Q: Which surface does this nanobody cover on its target, a sigma-70 family RNA polymerase sigma factor from Actinomycetes?

The target is: MPHEAPGEAPDDERRFTAIYDDCRQRVWAYAAARAGRQIADEVVSETFAVAWRRLRDVPDPPLPWLLGVARNVLRENHRAERRREAFAQELRRWTAESAGGITGDIAGDIADDVAERHAMLRALGALPEADREVLILVAWQGLTPRDAARVLGCSSAALRVRLHRARRRLRRAADDPPSDEAPARRAAQRPPVQIISEELS

The starting nanobody is: QVQLQESGGGLVQAGGSLRLSCAASGSSINQHIMGWYRQAPGKQRELVAVILMILTRYADSVKGRFTISRDNAKNTVYLQMDSLRPEDTAVYYCNALLVPDPGLDYWGQGTQVTVSS

Modelled complex:
């Protein structure tokens, strides 16, 4: 059944503008964290084109719905391999920009700091895409497990299991080198002060 | 644009504890690598601790004594400092680096920590 064009009511245009202004940056940041800056621009454009066409379907609050649309756009129009490479390029750009962001008066301390932050970003980039996605939705976007599960199309219980695994894998990736897979290191890790055992890379 | 405000510094005896807070405004700390740095008089600014999501890293000199944490609901990052030593005396700075669009670090004004022997 064809739907009516949304821009014909004054309230529709006003409501869309409010949604766009409130959520555009969040949608962009989600897409950039998934697939890099270049792909993020395309995802934002398409996500809000969908939101305009389906304005009556957009709930309040709109963000989980918008992230669901953005997720679908990413999955349908971009391969996981391309997204991973685009994200890796973004990580390299972030490293270069961090190194050059302050004039080199304190280059030694800045270089060590860049290495630490780069190691953390590299650990995030090394995760399987599904694990990175869960972390971005919950830890980065701040969605409740219920809302993140809605975006992913799974139960809240399944989301919590996936989140636990993603966190564990992220921590393990951050502890490499010498080995991300070393059973003795993993077994010897201190309970949840999680903070102390990570090495400088 | 992020604005950062540190608090919780002060004078403490060696072996004591302090908790620093960094309240952020202008953007969510979720989207940033958050960190604590310190600068003692006549010395270079040095990394103390950083946090990204659940990942944390510490300078060797503070491992086991300092703990970085965050409260996303309050948009605040903390540094719990235990077993303080006189060499921990410094101005402590909060830092934020935006992950999806890194170009510039954002820095707070700093809070003084003085550890007397």
């Amino acid at each position: 059944m064809p739907h009516e064009a949304p821009g014909e009511a004054p309230d529709d245009e006003r409501r869309f503008t409010a949604i766009y202004d409130d959520c555009r940056q969040r949608v962009w940041a989600y897409a950039a964290a998934r697939a890099g800056r270049q792909i993020a621009d395309e995802v934002v454009s398409e996500t809000f084109a969908v939101a305009w066409r389906r304005l009556r379907d957009v709930p309040d609050p709109p963000l989980p719905w918008l992230l669901g649309v953005a997720r679908n756009v990413l999955r349908e129009n971009h391969r996981a391999e391309r997204r991973r490479e685009a994200f890796a390029q973004e990580l390299r750009r972030w490293t270069a920009e961090s190194a050059g962001g302050i004039t080199g008066d304190i280059a030694g301390d800045i270089a060590d700091d860049v290495a630490e932050r780069h190691a953390m970003l590299r650990a995030l980039g090394a995760l399987p895409e599904a694990d990175r996605e869960v972390l971005i939705l919950v830890a980065w976007q701040g969605l409740t497990p219920r809302d993140a599960a809605r975006v992913l199309g799974c139960s809240s219980a399944a989301l919590r299991v996936r989140l636990h695994r993603a966190r564990r894998r992220l921590r393990r990736a951050a502890d490499d080198p010498p080995s991300d897979e070393a059973p003795a290191r993993r077994a010897a890790q201190r309970p949840p002060v999680q903070i102390i055992s990570e090495e400088l890379s | 644009q992020v604005q950062l405000q540190e608090s919780g510094g002060g004078l403490v005896q060696a072996g004591g504890s302090l908790r620093l807070s960094c309240a952020a405004s202008g953007s969510s700390i979720n989207q940033h690598i958050m960190g604590w740095y310190r600068q003692a008089p006549g010395k270079q600014r040095e990394l103390v601790a950083v946090i990204l999501m659940i990942l944390t890293r510490y300078a060797d000199s503070v491992k086991g004594r300092f703990t970085i944490s965050r409260d996303n609901a309050k948009n605040t990052v903390y540094l719990q400092m235990d077993s303080l030593r006189p060499e921990d005396t410094a101005v402590y700075y909060c830092n934020a680096l935006l992950v999806p669009d890194p170009g510039l670090d954002y820095w707070g004004q700093g809070t003084q920590v003085t550890v007397s022997s």

A: It covers a helical surface where the target's hydrophobic Met120, Leu121, Leu124 and Trp140 are flanked by charged Glu116, Arg117 and Arg167. The binder's CDR3 also reaches target Trp28, Arg37 and Trp94. Numbering is sequential along each chain, not an antibody scheme. All structures and binding effects here are computed, not measured.

Q: What does R57Y/P102M do?

A: Predicted affinity is lower than at the start. In CDR2, Arg57 forms a salt bridge with target Glu116, which tyrosine cannot replace, while CDR3's Pro102 rests on target Trp94. The mutant has no reliable pose, and either substitution could be responsible.

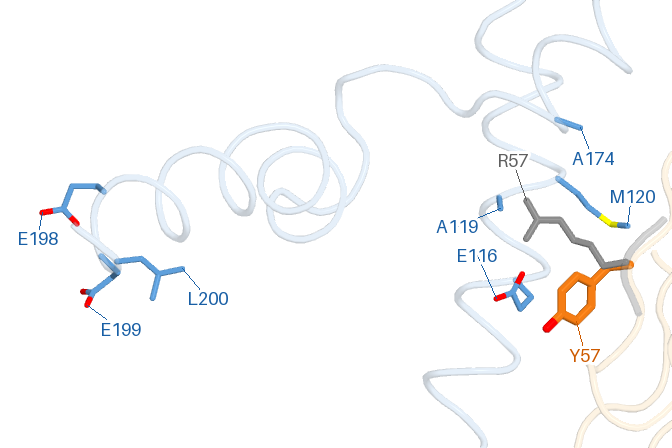
R57Y near target Glu116 and Met120, with the old side chain gray, the new one orange and target residues blue. The close-ups each come from a single predicted structure, whose polar contacts are dashed; the description keeps to bonds found in a majority of the models.

Q: And I33N/Y58R/V99I?

A: It underperforms badly in silico and cannot be placed with confidence. Originally, CDR1's Ile33 and CDR3's Val99 both touch target Leu121, while Tyr58 has no stable contact. Polar asparagine may suit that hydrophobic spot poorly, but its effect is not isolated.

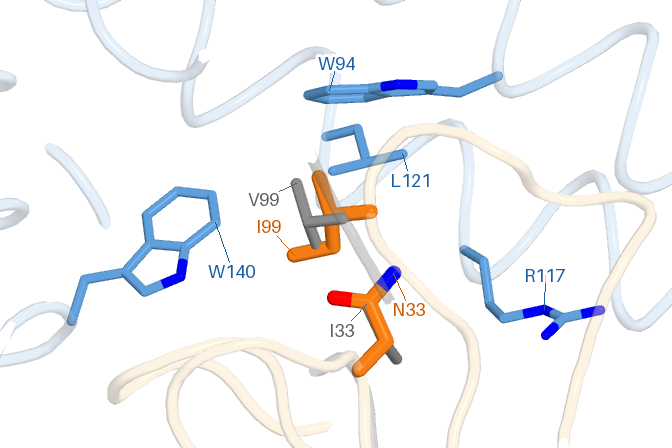
V99I and I33N overlaid on the earlier pose, near target Trp94, Arg117, Leu121 and Trp140.

Q: What about D101F in CDR3?

A: Predicted binding is improved, making this the current lead. Asp101 touches target Trp28 and pairs with Arg37's charge; phenylalanine instead lies against target Arg37 and Glu90. The pose shifts, and binder Leu97 replaces Val99 on target Trp94. The salt bridge appears dispensable.

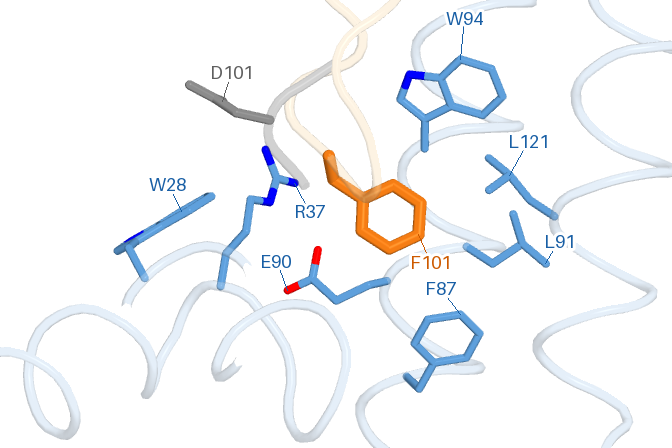
D101F with target Trp28, Arg37 and Glu90.

Q: How does L52Y/P100I compare with that?

A: Predicted affinity is much lower, with no trustworthy pose. CDR2's Leu52 sits against target Met120 and Trp140, whereas CDR3's Pro100 only grazes target Phe87. Tyrosine may be too bulky at 52, though losing proline could also alter CDR3.

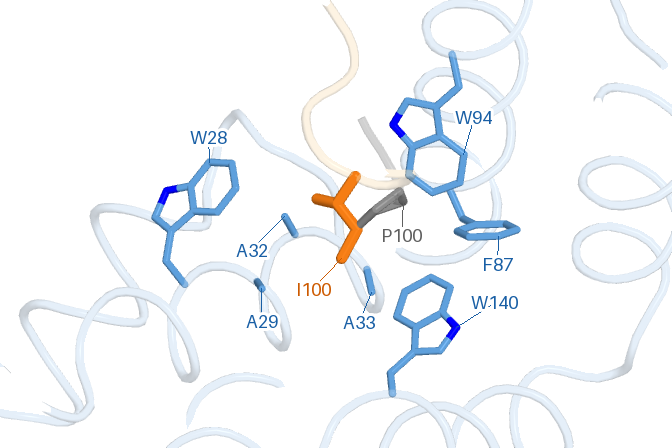
P100I near target Ala29, Ala32 and Phe87.

Q: What happens with I33L/D105E?

A: The pair is predicted to boost binding, and both are kept. Leu33 retains Ile33's contact with target Arg117 but not Leu121, and CDR3's Glu105 preserves aspartate's salt bridge to that arginine. These contacts do not explain the gain.

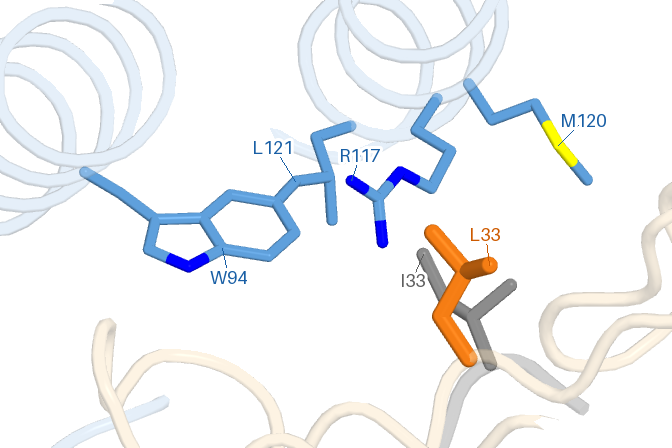
I33L beside target Arg117 and Leu121.

Q: And I54F in CDR2?

A: It outperforms the current lead in silico and replaces it. Isoleucine touches only target Arg167, while phenylalanine also reaches Leu170 and Arg171, although binder Leu55 leaves target Met120. Arginine's long side chain offers a ring a packing surface, so fuller engagement of this helix probably helps.

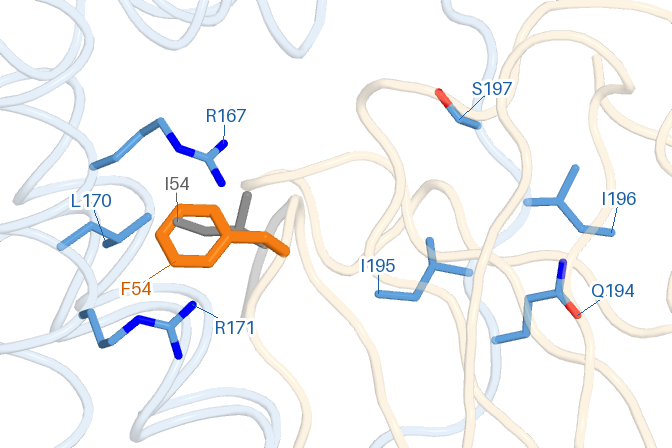
I54F with target Arg167, Leu170 and Arg171.

Q: How does L52F/R57K fare?

A: Predicted binding is reduced. Phe52 extends beyond target Met120 to Leu121 and Leu124, while binder Phe54 moves off target Leu170 and Arg171. Lys57 keeps the salt bridge to target Glu116 but loses Met120 and the hydrogen bond to Ala174's backbone. Either change could be costly.

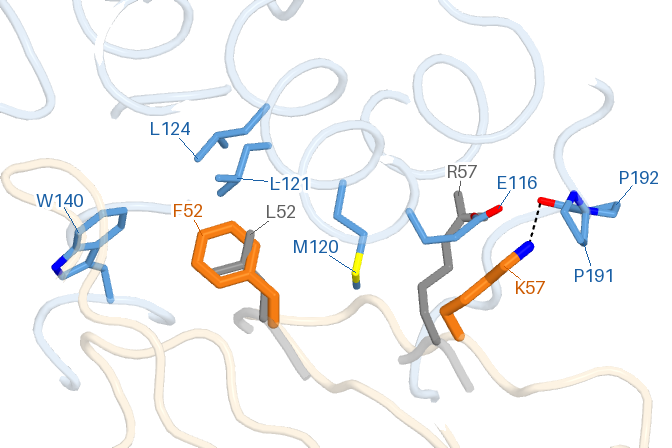
R57K and L52F near target Glu116, Met120, Leu121 and Leu124.

Q: What of F54I/F101D/L104K?

A: It underperforms in silico. Ile54 loses target Arg171, Asp101 trades contact with target Ala32 for an Arg37 salt bridge, and binder position 104 stays without a steady partner. Reversing two earlier gains is the likely cause.

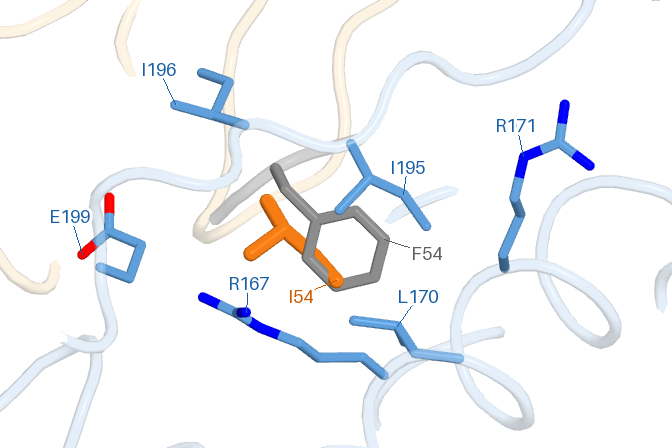
F54I with target Arg167, Leu170 and Arg171.

Q: And L52Q/F54N/L55F, all in CDR2?

A: Predicted affinity is far lower, and no dependable pose emerges. The current lead uses these side chains to cover target Met120, Arg167, Leu170, Arg171 and Ala174. Making two polar while enlarging the third plausibly disrupts that packing.

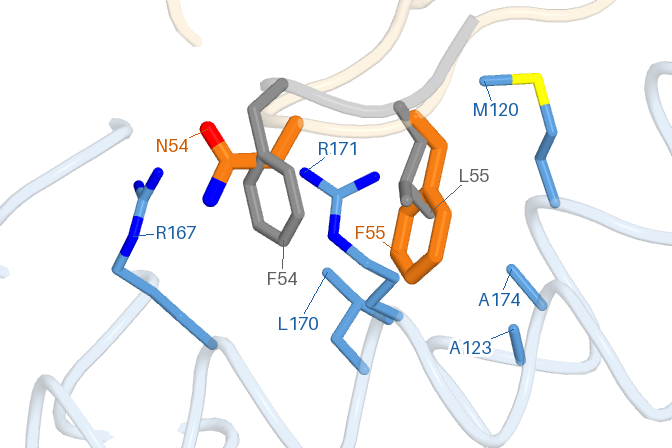
F54N and L55F overlaid on the earlier pose, near target Arg167, Leu170 and Ala174.

Q: What does R57K/P100L/G103S give?

A: Higher predicted affinity, so all three carry forward. Where Pro100 touches target Phe87 and Glu90, leucine covers Ala29, Ala32, Ala33 and Phe87, a nonpolar patch that should suit it. Lys57 stays against target Glu116 without the salt bridge, and Ser103 newly brushes target Trp94. No single substitution can be credited.

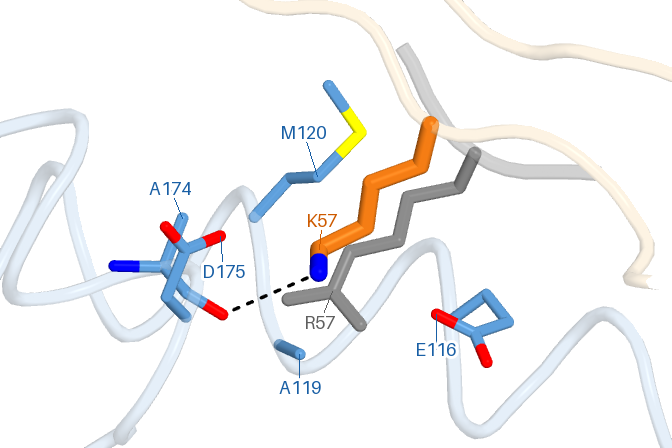
R57K with target Glu116, Met120 and Ala174.

Q: How about S28Y/P102L?

A: Predicted binding is essentially unchanged, so the current lead stays. CDR1's Tyr28 just reaches target Arg26, and Leu102 adds target Leu91 and Leu121 to proline's Trp94 contact. Binder Tyr37 loses its hydrogen bond to target Arg117, perhaps offsetting the extra packing.

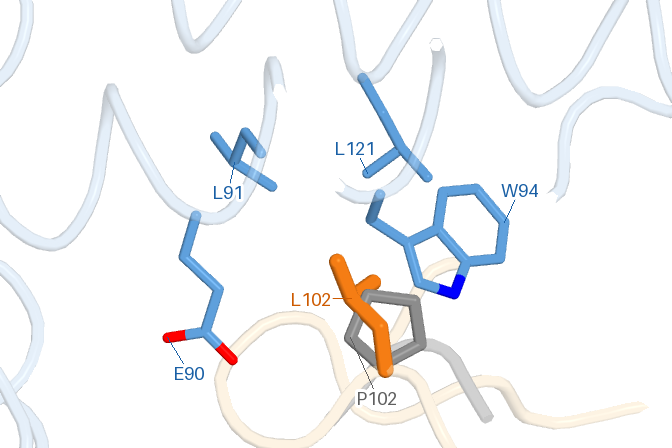
P102L near target Leu91, Trp94 and Leu121.

Q: And S28Y/Q31M/L52F?

A: This mutant is predicted to diminish binding sharply. Tyr28 and Met31 reach target Arg26, while Phe52 leaves target Met120 and gains Leu121 and Trp140. The pose shifts and binder Lys57 loses target Ala174, suggesting that the new contacts come at the expense of the overall fit.

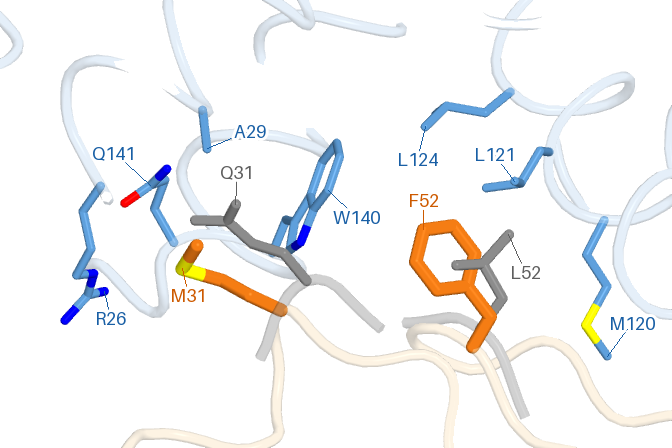
L52F and Q31M with target Arg26, Met120 and Trp140.

Q: What does L52F do alone?

A: Predicted affinity is lower. The ring keeps leucine's contacts with target Met120 and Leu124 and adds Leu121 and Trp140. But the binder shifts: its Leu33 loses target Leu121, and its Tyr37 loses the hydrogen bond to target Arg117. Extra bulk here seems to unseat other contacts.

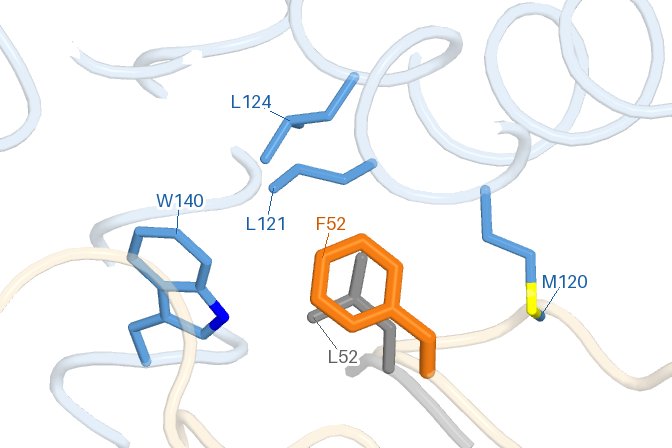
L52F among target Met120, Leu121, Leu124 and Trp140.

Q: What about F54D/F101R?

A: It performs about level in silico and is not adopted. Asp54 gives up target Leu170 but forms a salt bridge with Arg167, apparently another way to engage that helix. Arg101 loses the ring's packing and sits near target Arg37, a like charge. The effects may cancel, or both may be small.

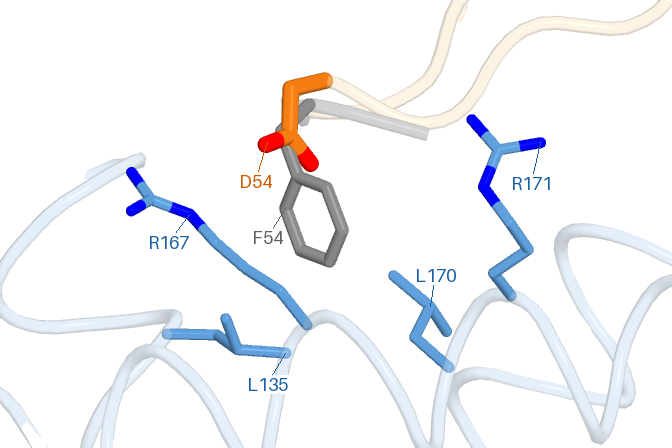
F54D beside target Arg167 and Leu170.

Q: And L33I/I51V/L100H?

A: Predicted binding is reduced. Ile33 loses target Met120, which binder position 51 only skims either way. His100 touches target Arg37 and Phe87 but abandons the three alanines. The more polar ring may match that patch less well, though its share is uncertain.

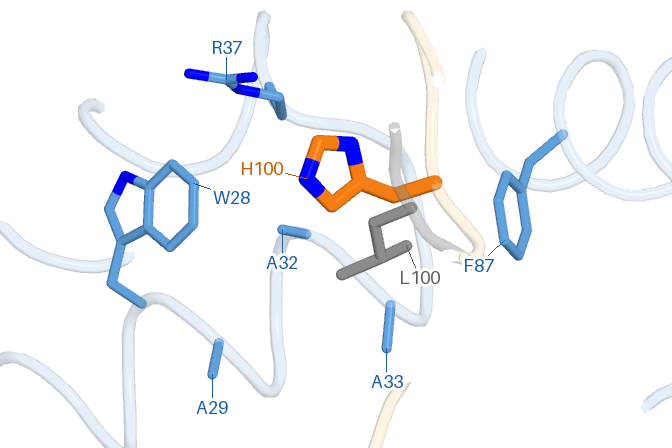
L100H near target Ala29, Ala32, Ala33, Arg37 and Phe87.

Q: How does I51F/E105F do?

A: It underperforms by a wide margin in silico. Phe51 still hardly meets target Met120, while Phe105 exchanges the salt bridge with target Arg117 for packing against Ile102 and Val114. The pose shifts, and binder Asn30 loses a hydrogen bond to target Trp140. Losing the charge pair may matter, as may crowding at 51.

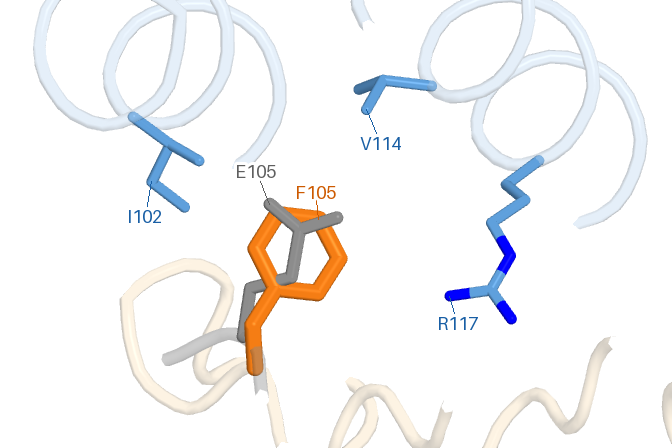
E105F with target Ile102, Val114 and Arg117.

Q: What happens with H32N/P102L?

A: Predicted affinity is higher, and this becomes the current lead. Leu102 spreads from target Trp94 onto Glu90 and Leu91. Binder Leu100's backbone gains a hydrogen bond to target Arg37, while Lys57 loses one to target Ala174. Position 32 in CDR1 has no steady contact before or after, yet it may contribute indirectly, since P102L brings no gain alongside S28Y.

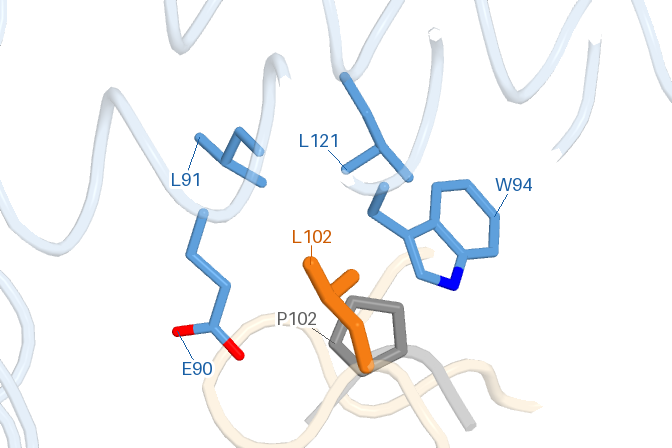
P102L with target Glu90, Leu91 and Trp94.

Q: And N30F in CDR1?

A: It is predicted to diminish binding. Asn30 hydrogen-bonds to target Trp140 through both backbone and side chain; phenylalanine loses both bonds and lies against target Arg26. That packing apparently cannot replace them.

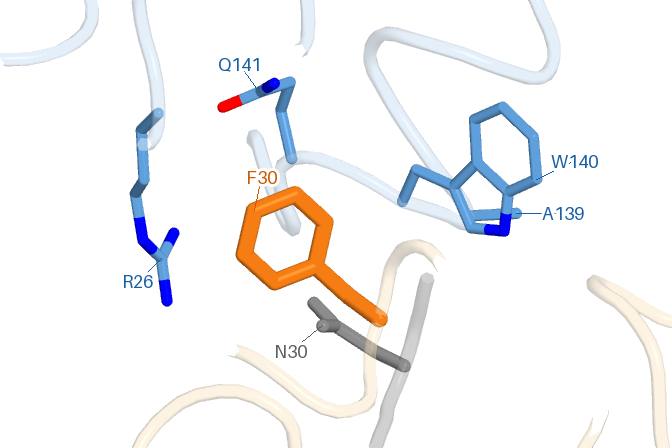
N30F near target Arg26 and Trp140.

Q: Which design is best overall?

A: The one carrying H32N/I33L/I54F/R57K/P100L/D101F/P102L/G103S/D105E. Its predicted binding is greatly improved over the start, and its interface is modelled with confidence.

Its sequence is: QVQLQESGGGLVQAGGSLRLSCAASGSSINQNLMGWYRQAPGKQRELVAVILMFLTKYADSVKGRFTISRDNAKNTVYLQMDSLRPEDTAVYYCNALLVLFLSLEYWGQGTQVTVSS

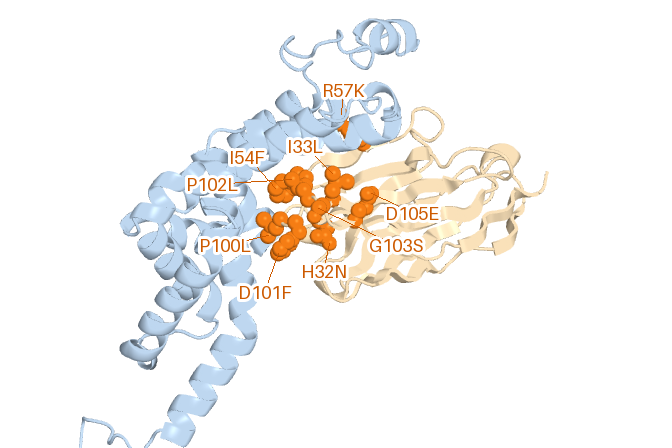
The final complex, with the target pale blue, the binder pale orange and substituted side chains as orange spheres.

Q: So what does this target want from a binder?

A: The predictions favor hydrophobic coverage supported by a few polar contacts. In CDR2, that means leucine at 52 against target Met120, with Met53, Phe54 and Leu55 covering the area around target Leu135, Arg167 and Leu170. In CDR3, they favor leucine at 100 on the target's alanine patch, phenylalanine at 101 against target Arg37, and leucine at 102 by target Trp94, though neither leucine is tested alone.

The favored polar groups are asparagine at 30 for target Trp140, a positive side chain at 57 for target Glu116, and an acidic one at 105 for target Arg117. The predictions argue against aromatic rings at 30 and 52 and, less directly, against rings at 57 and 105 or several polar substitutions in CDR2's hydrophobic cluster.